Interviewer: Let's put the two sequences down first. The target is a protein-tyrosine-phosphatase from Halobacteria, possibly one domain of it.

Target: MPGDESPSGRPPTSGQPWTVADEDVLVRPFGYVHDEAVVVRVDDREAYIGNVHAADPSAHEHAFAHVLTLTDDPQPSTTHHRPFEDSLDHDAAAFRDAVDTARTLLARDGATLVHCRAGVSRSSAVLATAIAATGDRRFRDALDDVQTARPFAMPNPALVESAVVYLAADADREPNRST

Starting binder, a 67-residue minibinder: MSLKELLEIAEGLKKFFKENGIDVERILAYETDNKYYLIIFTDDKIYFVNDEGIIDYDEVLERRRKK

Predicted complex (target, then binder):
């Protein structure tokens, strides 16, 4: 992160809120990597967001029926592997496949973990999109739920664009859903 | 660019949208390679802003339709 002034008042800990002077403006956390498992329940759903350590059952006490892994390599508890890059030129079809998988898993019994490396970008994009599609909600509202649970969660801008495209296509299949 | 400069851009955009009758609900701000990218959630549409311009939700969909 060149030119980056890492704020000393925003320690890289699980569950810490990241707010900038104005509560309505969020700046993406700087180069954050947490060595412990990040396992955060979103809303009252059996849906969890986490980092790569969340998919290691020796690193924490949560048990998941379904583990959707978005990193390049599967992890010890991975049940579904849908990798794509956290990048501006990511594979949009892979993103759609990940969201479709997340929706399927969220409809099943048992807790679902959606995770990437840091639990910041890819996992928040996939989970927020899946929640929005399933609940017929604005992407902003679904993302707010994820960000309330995990303040560090913030998808990169290309993933937000992919989410917009996904939700528009889903609305065409479900014409009563508001945009 | 510095965090301060990025926040000044975000604040200016909030004012710009407000002056045009659009309430900004949330801004996600990103700095990359001395450039910026903002995603602006409003009571109207989602807007995508970088140093080349502003596009909205409908324009993103239109661009994808033409491919």
């Amino acid at each position: 992160m060149p030119g980056d002034e890492s704020p000393s008042g925003r320690p890289p800990t699980s569950g810490q809120p990241w707010t900038v002077a104005d509560e309505d403006v969020l700046v993406r956390p700087f180069g954050y990597v947490h060595d412990e498992a990040v396992v955060v329940r979103v809303d009252d759903r059996e849906a969890y967001i986490g980092n790569v350590h969340a998919a290691d059952p020796s690193a924490h006490e949560h048990a998941f029926a379904h583990v959707l892994t978005l990193t390049d390599d599967p992890q010890p508890s991975t049940t579904h592997h849908r990798p794509f890059e956290d990048s501006l030129d990511h594979d949009a079809a892979a993103f759609r496949d990940a969201v479709d998988t997340a929706r399927t898993l969220l409809a099943r019994d048992g807790a679902t973990l959606v995770h990437c490396r840091a639990g910041v970008s890819r996992s928040s994009a996939v989970l927020a999109t899946a929640i929005a599609a399933t609940g017929d909600r604005r992407f902003r509202d679904a993302l707010d739920d994820v960000q309330t649970a995990r303040p560090f969660a913030m998808p990169n801008p290309a993933l937000v664009e992919s989410a917009v495209v996904y939700l528009a296509a889903d609305a065409d299949r479900e014409p009563n859903r508001s945009t | 660019m510095s965090l301060k400069e990025l926040l000044e851009i975000a604040e200016g955009l909030k004012k710009f949208f407000k002056e045009n009758g659009i309430d900004v609900e949330r801004i996600l701000a990103y700095e990359t390679d001395n450039k910026y990218y903002l995603i602006i959630f409003t009571d109207d549409k989602i807007y995508f802003v970088n140093d080349e311009g502003i596009i909205d939700y409908d324009e993103v969909l239109e661009r994808r339709r033409k491919k």

Where do they meet?

Designer: On the target, the site combines a strand, residues 21 to 27, with a loop around Pro155 and Pro157 and a helix from Val160 to Asp172. It is mostly greasy, but with charges around it: Asp22, Asp24, Asp144 and Glu161 are acidic, Arg138 and Arg140 basic. The binder lays its first helix and first strand along the target's strand, while its later strands and second helix face the loop and helix. Nothing here is measured: structures and outcomes alike are computed predictions.

Interviewer: The first design carries I55R, in the binder's fourth strand, and L61I, in its second helix. How does it fare?

Designer: It ranks better than the starting sequence, so it becomes the parent sequence. Ile55 has no lasting contact with the target; Arg55 forms a salt bridge with the target's Glu161. Leu61 lies against Val164, Val165 and Ala168, whereas Ile61 only grazes the target near Arg138. The binder's Arg64 also loses its own bridge to Glu161. A positive charge facing Glu161 plausibly helps, but the two substitutions are not separated.

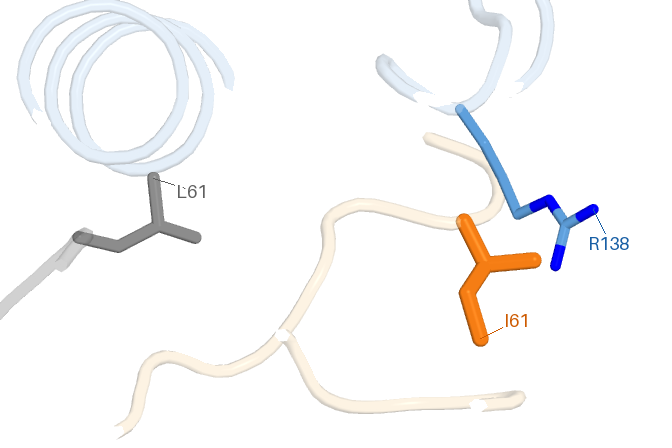
L61I, with the old side chain in gray, the new one in orange and the target's Arg138 in blue; the old binder is laid onto the new pose. Here and below, any dashes link polar atoms that lie close in one sampled model; the text counts only contacts that most of the models share.

Interviewer: Next is I39V, alone, in the second strand. What does trimming that side chain do?

Designer: Predicted affinity rises, and Val39 is kept. Both side chains rest on the target's Pro157 and Val160, so the direct contact survives. Around it, the binder's Leu28 gains Pro155, and Tyr37 gains Leu88 and Ala158. Perhaps the smaller residue lets its neighbors settle closer.

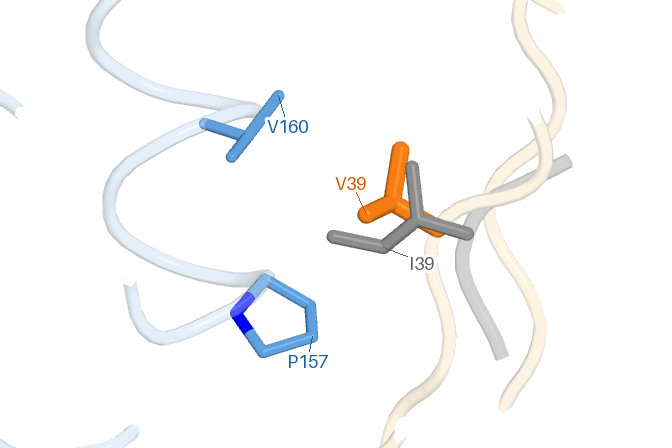
I39V beside the target's Pro157 and Val160.

Interviewer: Then R26K in the first strand comes together with Y57D in the second helix. One keeps its charge, the other swaps an aromatic ring for an acid.

Designer: This design is predicted to bind more tightly, and both changes join the parent sequence. Arg26 touches the target's Leu26 and hydrogen-bonds to Gln147. Lys26 keeps that hydrogen bond and adds a salt bridge with Asp144, but gives up Leu26. Tyr57 sits on Val164, which Asp57 scarcely reaches, and the binder's Lys14 loses its bridge to Asp22. The new charge pair is one possible reason for the gain, though the pair of changes hides which matters.

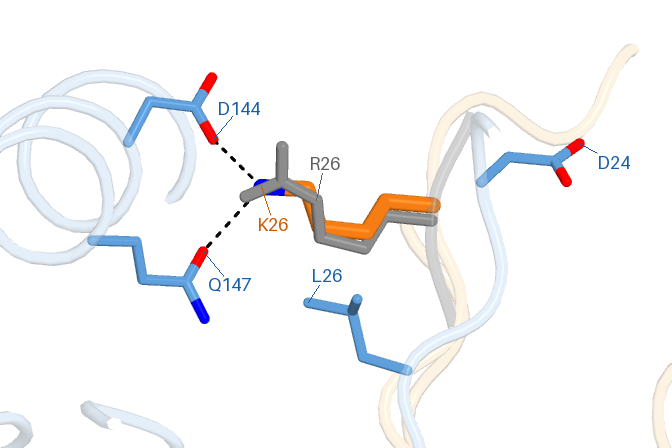
R26K near the target's Asp24, Leu26, Asp144 and Gln147.

Interviewer: Back to the second strand, with Y37I and V39K in one design. What becomes of that patch?

Designer: The modelled interface deteriorates severely, and the parent sequence stands. Tyr37 covers the target's Pro157 and hydrogen-bonds to Glu161, while Val39 covers Pro157 and Val160. With both replaced, the prediction no longer settles on a reliable placement, so there are no new contacts to read. A charged lysine is probably a poor match for a greasy patch, but losing the tyrosine may matter just as much.

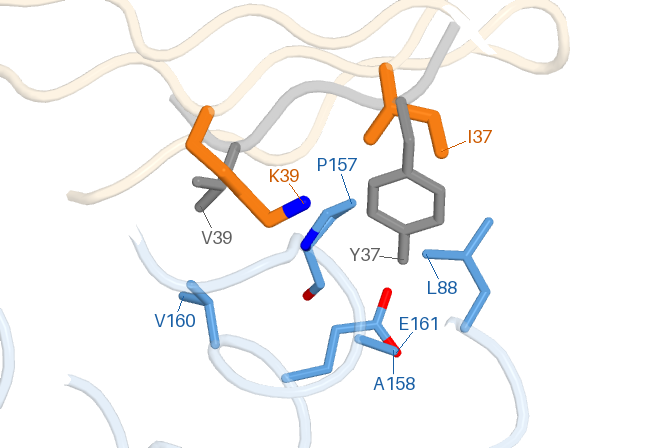
Y37I and V39K, with the target's Leu88, Pro157, Ala158, Val160 and Glu161.

Interviewer: In the first helix, Glu11 sits close to the target's Asp22, acid against acid. What does E11K bring?

Designer: No clear change in predicted affinity, so Glu11 stays. Lys11 removes the like charges but makes only marginal contact with Asp22. Elsewhere the binder's Lys14 gains a salt bridge with Asp22, while Leu7 loses Val27 and Arg64 loses Glu161. These gains and losses may roughly cancel.

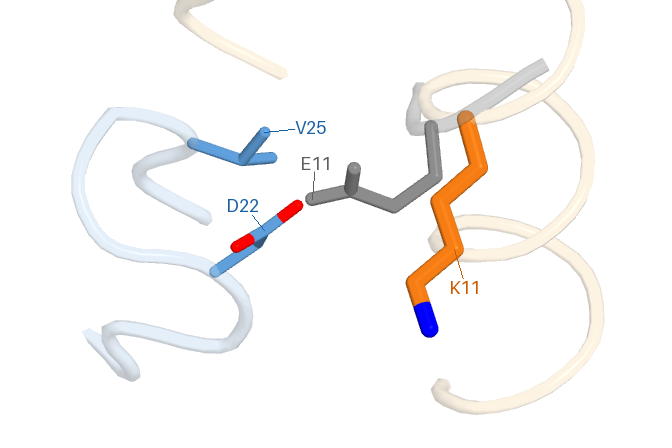
E11K near the target's Asp22 and Val25.

Interviewer: The following design pairs L3V, in the first helix, with T32I, in the first strand. Does it move the ranking?

Designer: Yes, it ranks better, and both substitutions are carried forward. Val3 still rests on the target's Val27, as Leu3 does. Thr32 has only a passing contact with Phe30, whereas Ile32 reaches Leu88 and Pro157. The binder's Tyr30 also picks up Met154 and Pro155, including a hydrogen bond to the backbone of Pro155. Against that, Leu28 loses Pro155, and Tyr37 and Arg64 each lose a polar link to Glu161. The added greasy contact at 32 is a reasonable explanation, though not an isolated one.

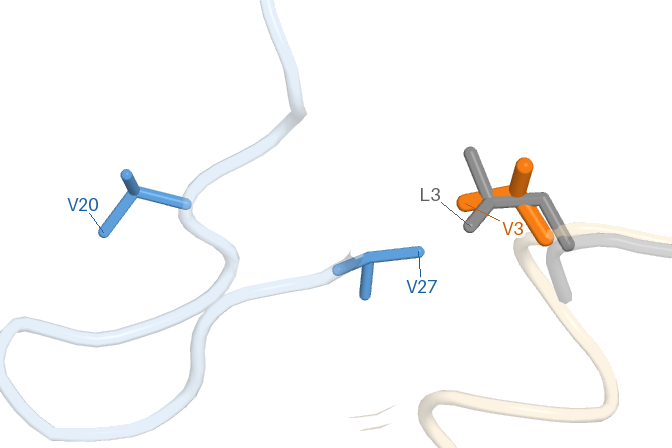
L3V near the target's Val20 and Val27.

Interviewer: What about E31K, in the first strand, with D43L, in a loop?

Designer: The ranking hardly moves, and the parent sequence is unchanged. Glu31 only brushes the target's Phe30, and Lys31 holds no steady contact at all. At 43, the hydrogen bond to Arg138 comes from the binder's backbone, so it is still there with leucine. Neither side chain appears to do much for binding.

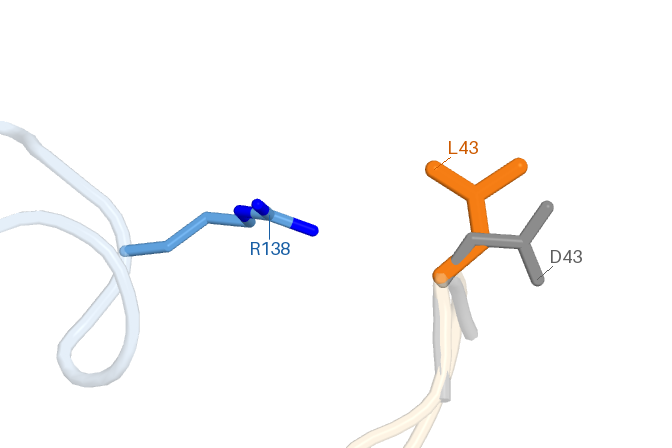
D43L beside the target's Arg138.

Interviewer: K14A removes a charge from the first helix while I27R adds one to the first strand. Do they balance?

Designer: In the prediction they seem to: this design ranks level with the parent sequence, which is retained. Lys14 bridges the target's Asp22 and Asp24, and Ala14 reaches neither. Arg27 keeps the backbone hydrogen bonds with Asp24 and Leu26 and the contact with Val25, and adds a salt bridge with Asp24. One positive charge may simply be standing in for another.

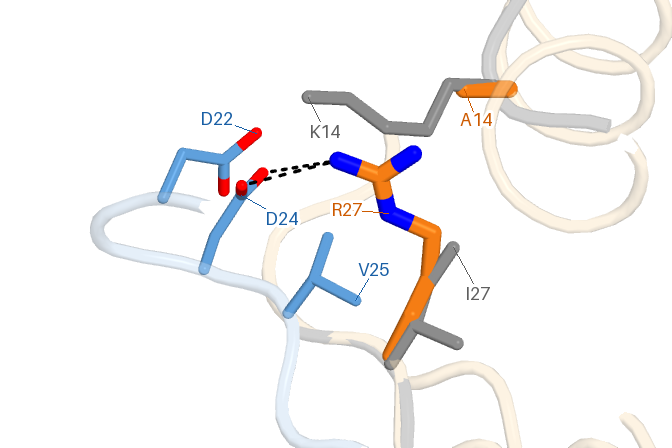
I27R and K14A around the target's Asp22, Asp24 and Val25.

Interviewer: Now K26S on its own, at the position that changed from arginine earlier.

Designer: Predicted affinity stays about where it is, and Lys26 remains. The lysine touches the target's Leu26, bridges Asp144 and hydrogen-bonds to Gln147. Ser26 loses all three, but lies against Asp24 and hydrogen-bonds to Arg140. That new bond may make up part of the difference; the contacts don't fully explain why so little is lost.

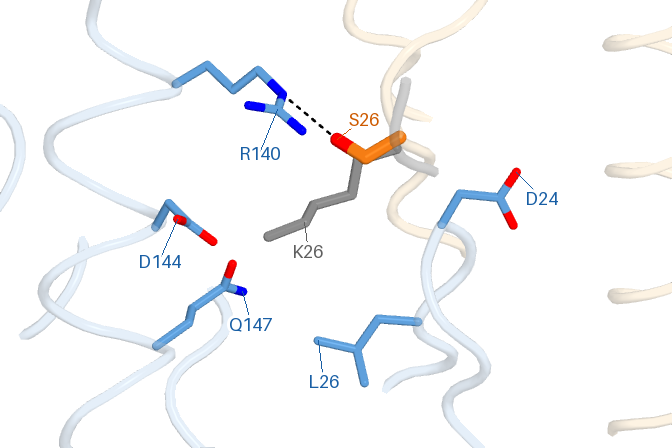
K26S among the target's Asp24, Leu26, Arg140, Asp144 and Gln147.

Interviewer: E11D shortens the acid in the first helix, and D43N takes the charge off the loop residue. Any effect?

Designer: Nothing to separate it from the parent sequence, which is kept. Asp11 is still an acid near the target's Asp22, so the unfavorable pairing persists. Asn43 no longer holds the backbone hydrogen bond to Arg138, yet the ranking doesn't suffer, which suggests that this bond carries little weight.

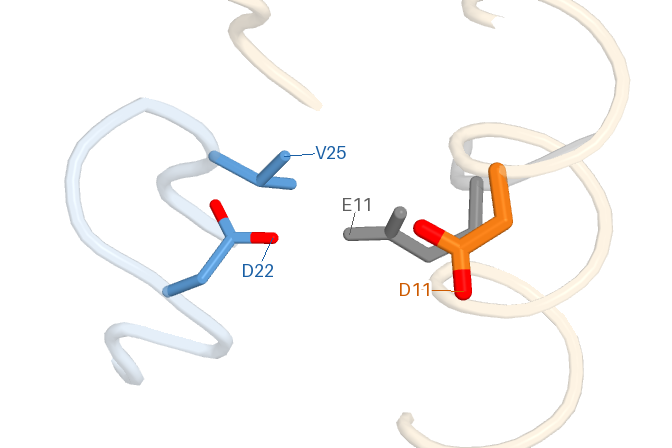
E11D near the target's Asp22 and Val25.

Interviewer: Next, F48R in the third strand, a single substitution. Phe48 faces greasy residues, but also Glu161.

Designer: It is predicted to bind more weakly, and Phe48 stays. The phenylalanine covers the target's Val160, Glu161 and Val164; Arg48 makes only slight contact with Glu161 and forms no salt bridge there. Losing a broad aromatic surface is the likely cost. Since nothing else changes, the predicted loss belongs to this substitution.

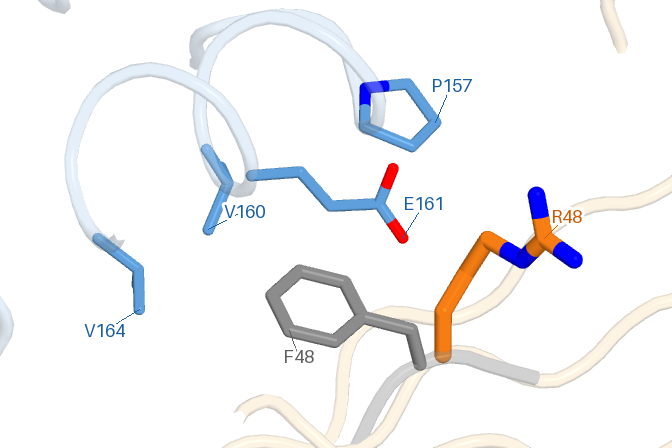
F48R facing the target's Pro157, Val160, Glu161 and Val164.

Interviewer: Y30I in the first strand comes with V60H in the second helix. What does the target see?

Designer: A much poorer partner, on the prediction: this design ranks far worse, and the parent sequence holds. Tyr30 spans the target's Arg28 and residues 154 to 157, with a hydrogen bond to the backbone of Pro155. Ile30 keeps Arg28, Asn156 and Pro157 but loses Met154, Pro155 and that bond. Val60 rests on Glu161, which His60 hardly meets. Isoleucine has neither the tyrosine's ring nor its hydroxyl, a plausible cause of much of the loss, though V60H may share the blame.

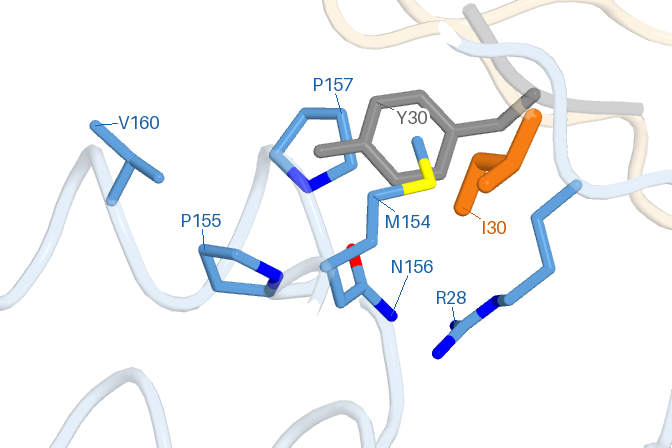
Y30I beside the target's Arg28, Met154, Pro155, Asn156, Pro157 and Val160.

Interviewer: Two lysines enter the first helix together, L7K and E11K. Is that too much charge?

Designer: Apparently not: the predicted effect is close to nil, and neither is adopted. Leu7 lies against the target's Ala21, Val25 and Val27, while Lys7 shifts to Thr19. Lys11 finds no steady partner. The binder's Arg64 regains its salt bridge with Glu161, which may offset some of the lost greasy contact, but the contacts alone don't settle it.

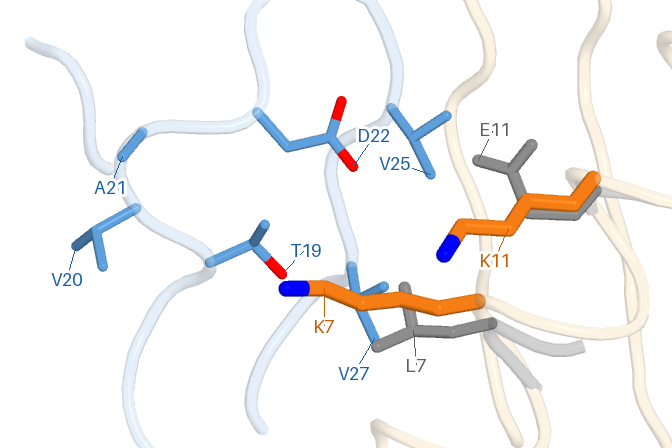
L7K and E11K near the target's Thr19, Val20, Ala21, Asp22, Val25 and Val27.

Interviewer: D43K changes the loop again, and I61Y puts a large aromatic in the second helix. Does the extra size pay?

Designer: Not noticeably. The design ranks about even, so the parent sequence remains. Tyr61 reaches the target's Val165, Ala168, Ala169 and Asp172, with a hydrogen bond to Asp172, where Ile61 has only Ala168. Lys43 keeps the backbone bond to Arg138. However, two of the binder's other salt bridges disappear, Glu25 with Arg140 and Arg65 with Asp172, while Arg64 gains one with Glu161. The new contacts may be paid for by the lost ones.

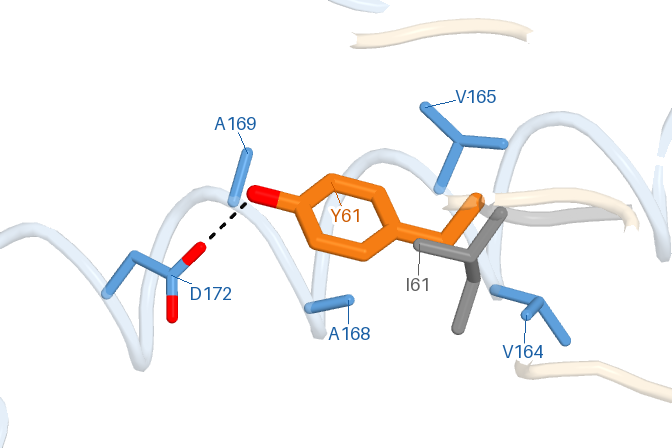
I61Y among the target's Val164, Val165, Ala168, Ala169 and Asp172.

Interviewer: R55P and R64K arrive together, in the fourth strand and second helix. What happens near Glu161?

Designer: Predicted affinity falls steeply, and both arginines are retained. Pro55 cannot replace Arg55's salt bridge with the target's Glu161, and Lys64 loses Arg64's contact with Val165. Val60, Ile61 and Arg65 lose their contacts too, so the whole second helix seems to come away. Proline often disrupts strands, which makes it a suspect, but the two changes are not told apart.

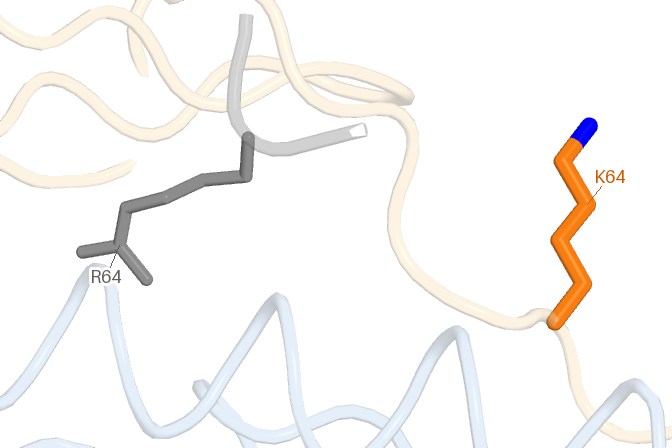
R64K, with the old binder laid onto the new pose; no target residue is close enough to be drawn.

Interviewer: And D43N by itself?

Designer: Again the predicted affinity is essentially flat, and Asp43 stays. Its backbone hydrogen bond to the target's Arg138 gives way to a fleeting contact from Asn43. As before, losing that bond seems to cost little.

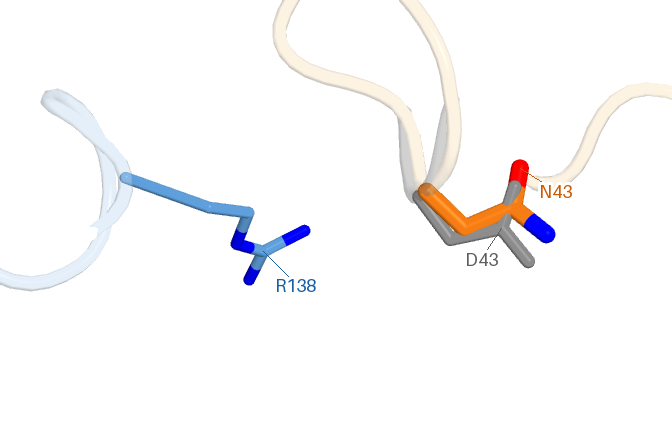
D43N beside the target's Arg138.

Interviewer: So which sequence comes out on top?

Designer: The parent sequence as it has stood since L3V and T32I. Relative to the start it carries L3V, R26K, T32I, I39V, I55R, Y57D and L61I, and it ranks far better, with a confidently predicted interface.

Best design: MSVKELLEIAEGLKKFFKENGIDVEKILAYEIDNKYYLVIFTDDKIYFVNDEGIRDDDEVIERRRKK

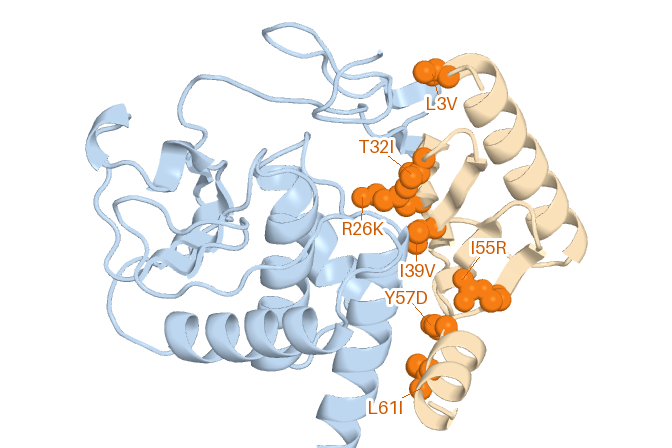
The whole final complex, target in pale blue and binder in pale orange, with the side chains that differ from the start as orange spheres.

Interviewer: What does this target want from a binder, then?

Designer: The predictions favor greasy and aromatic side chains over the Pro157 and Val160 region. Phe48 has the clearest case, because arginine there loses on its own. Tyr30 looks important for its ring and its hydrogen bond, with some doubt because V60H changes alongside it. At 39, a compact valine is preferred to isoleucine; lysine is best avoided, though it is only tried with Y37I. Isoleucine at 32 looks useful, but it arrives with L3V.

Around that core, the target's acids call for positive charge. Arg55 facing Glu161 appears in a gain and its removal in a large loss, both times with another change. Near Asp22 and Asp24, the charge can apparently come from position 14 or 27.

Other positions are forgiving: 43 accepts leucine, asparagine or lysine, 11 accepts aspartate or lysine, and 26 accepts serine, all with little predicted change. So the predictions favor protecting the greasy center first, matching charge at its edges, and not expecting every added contact to pay.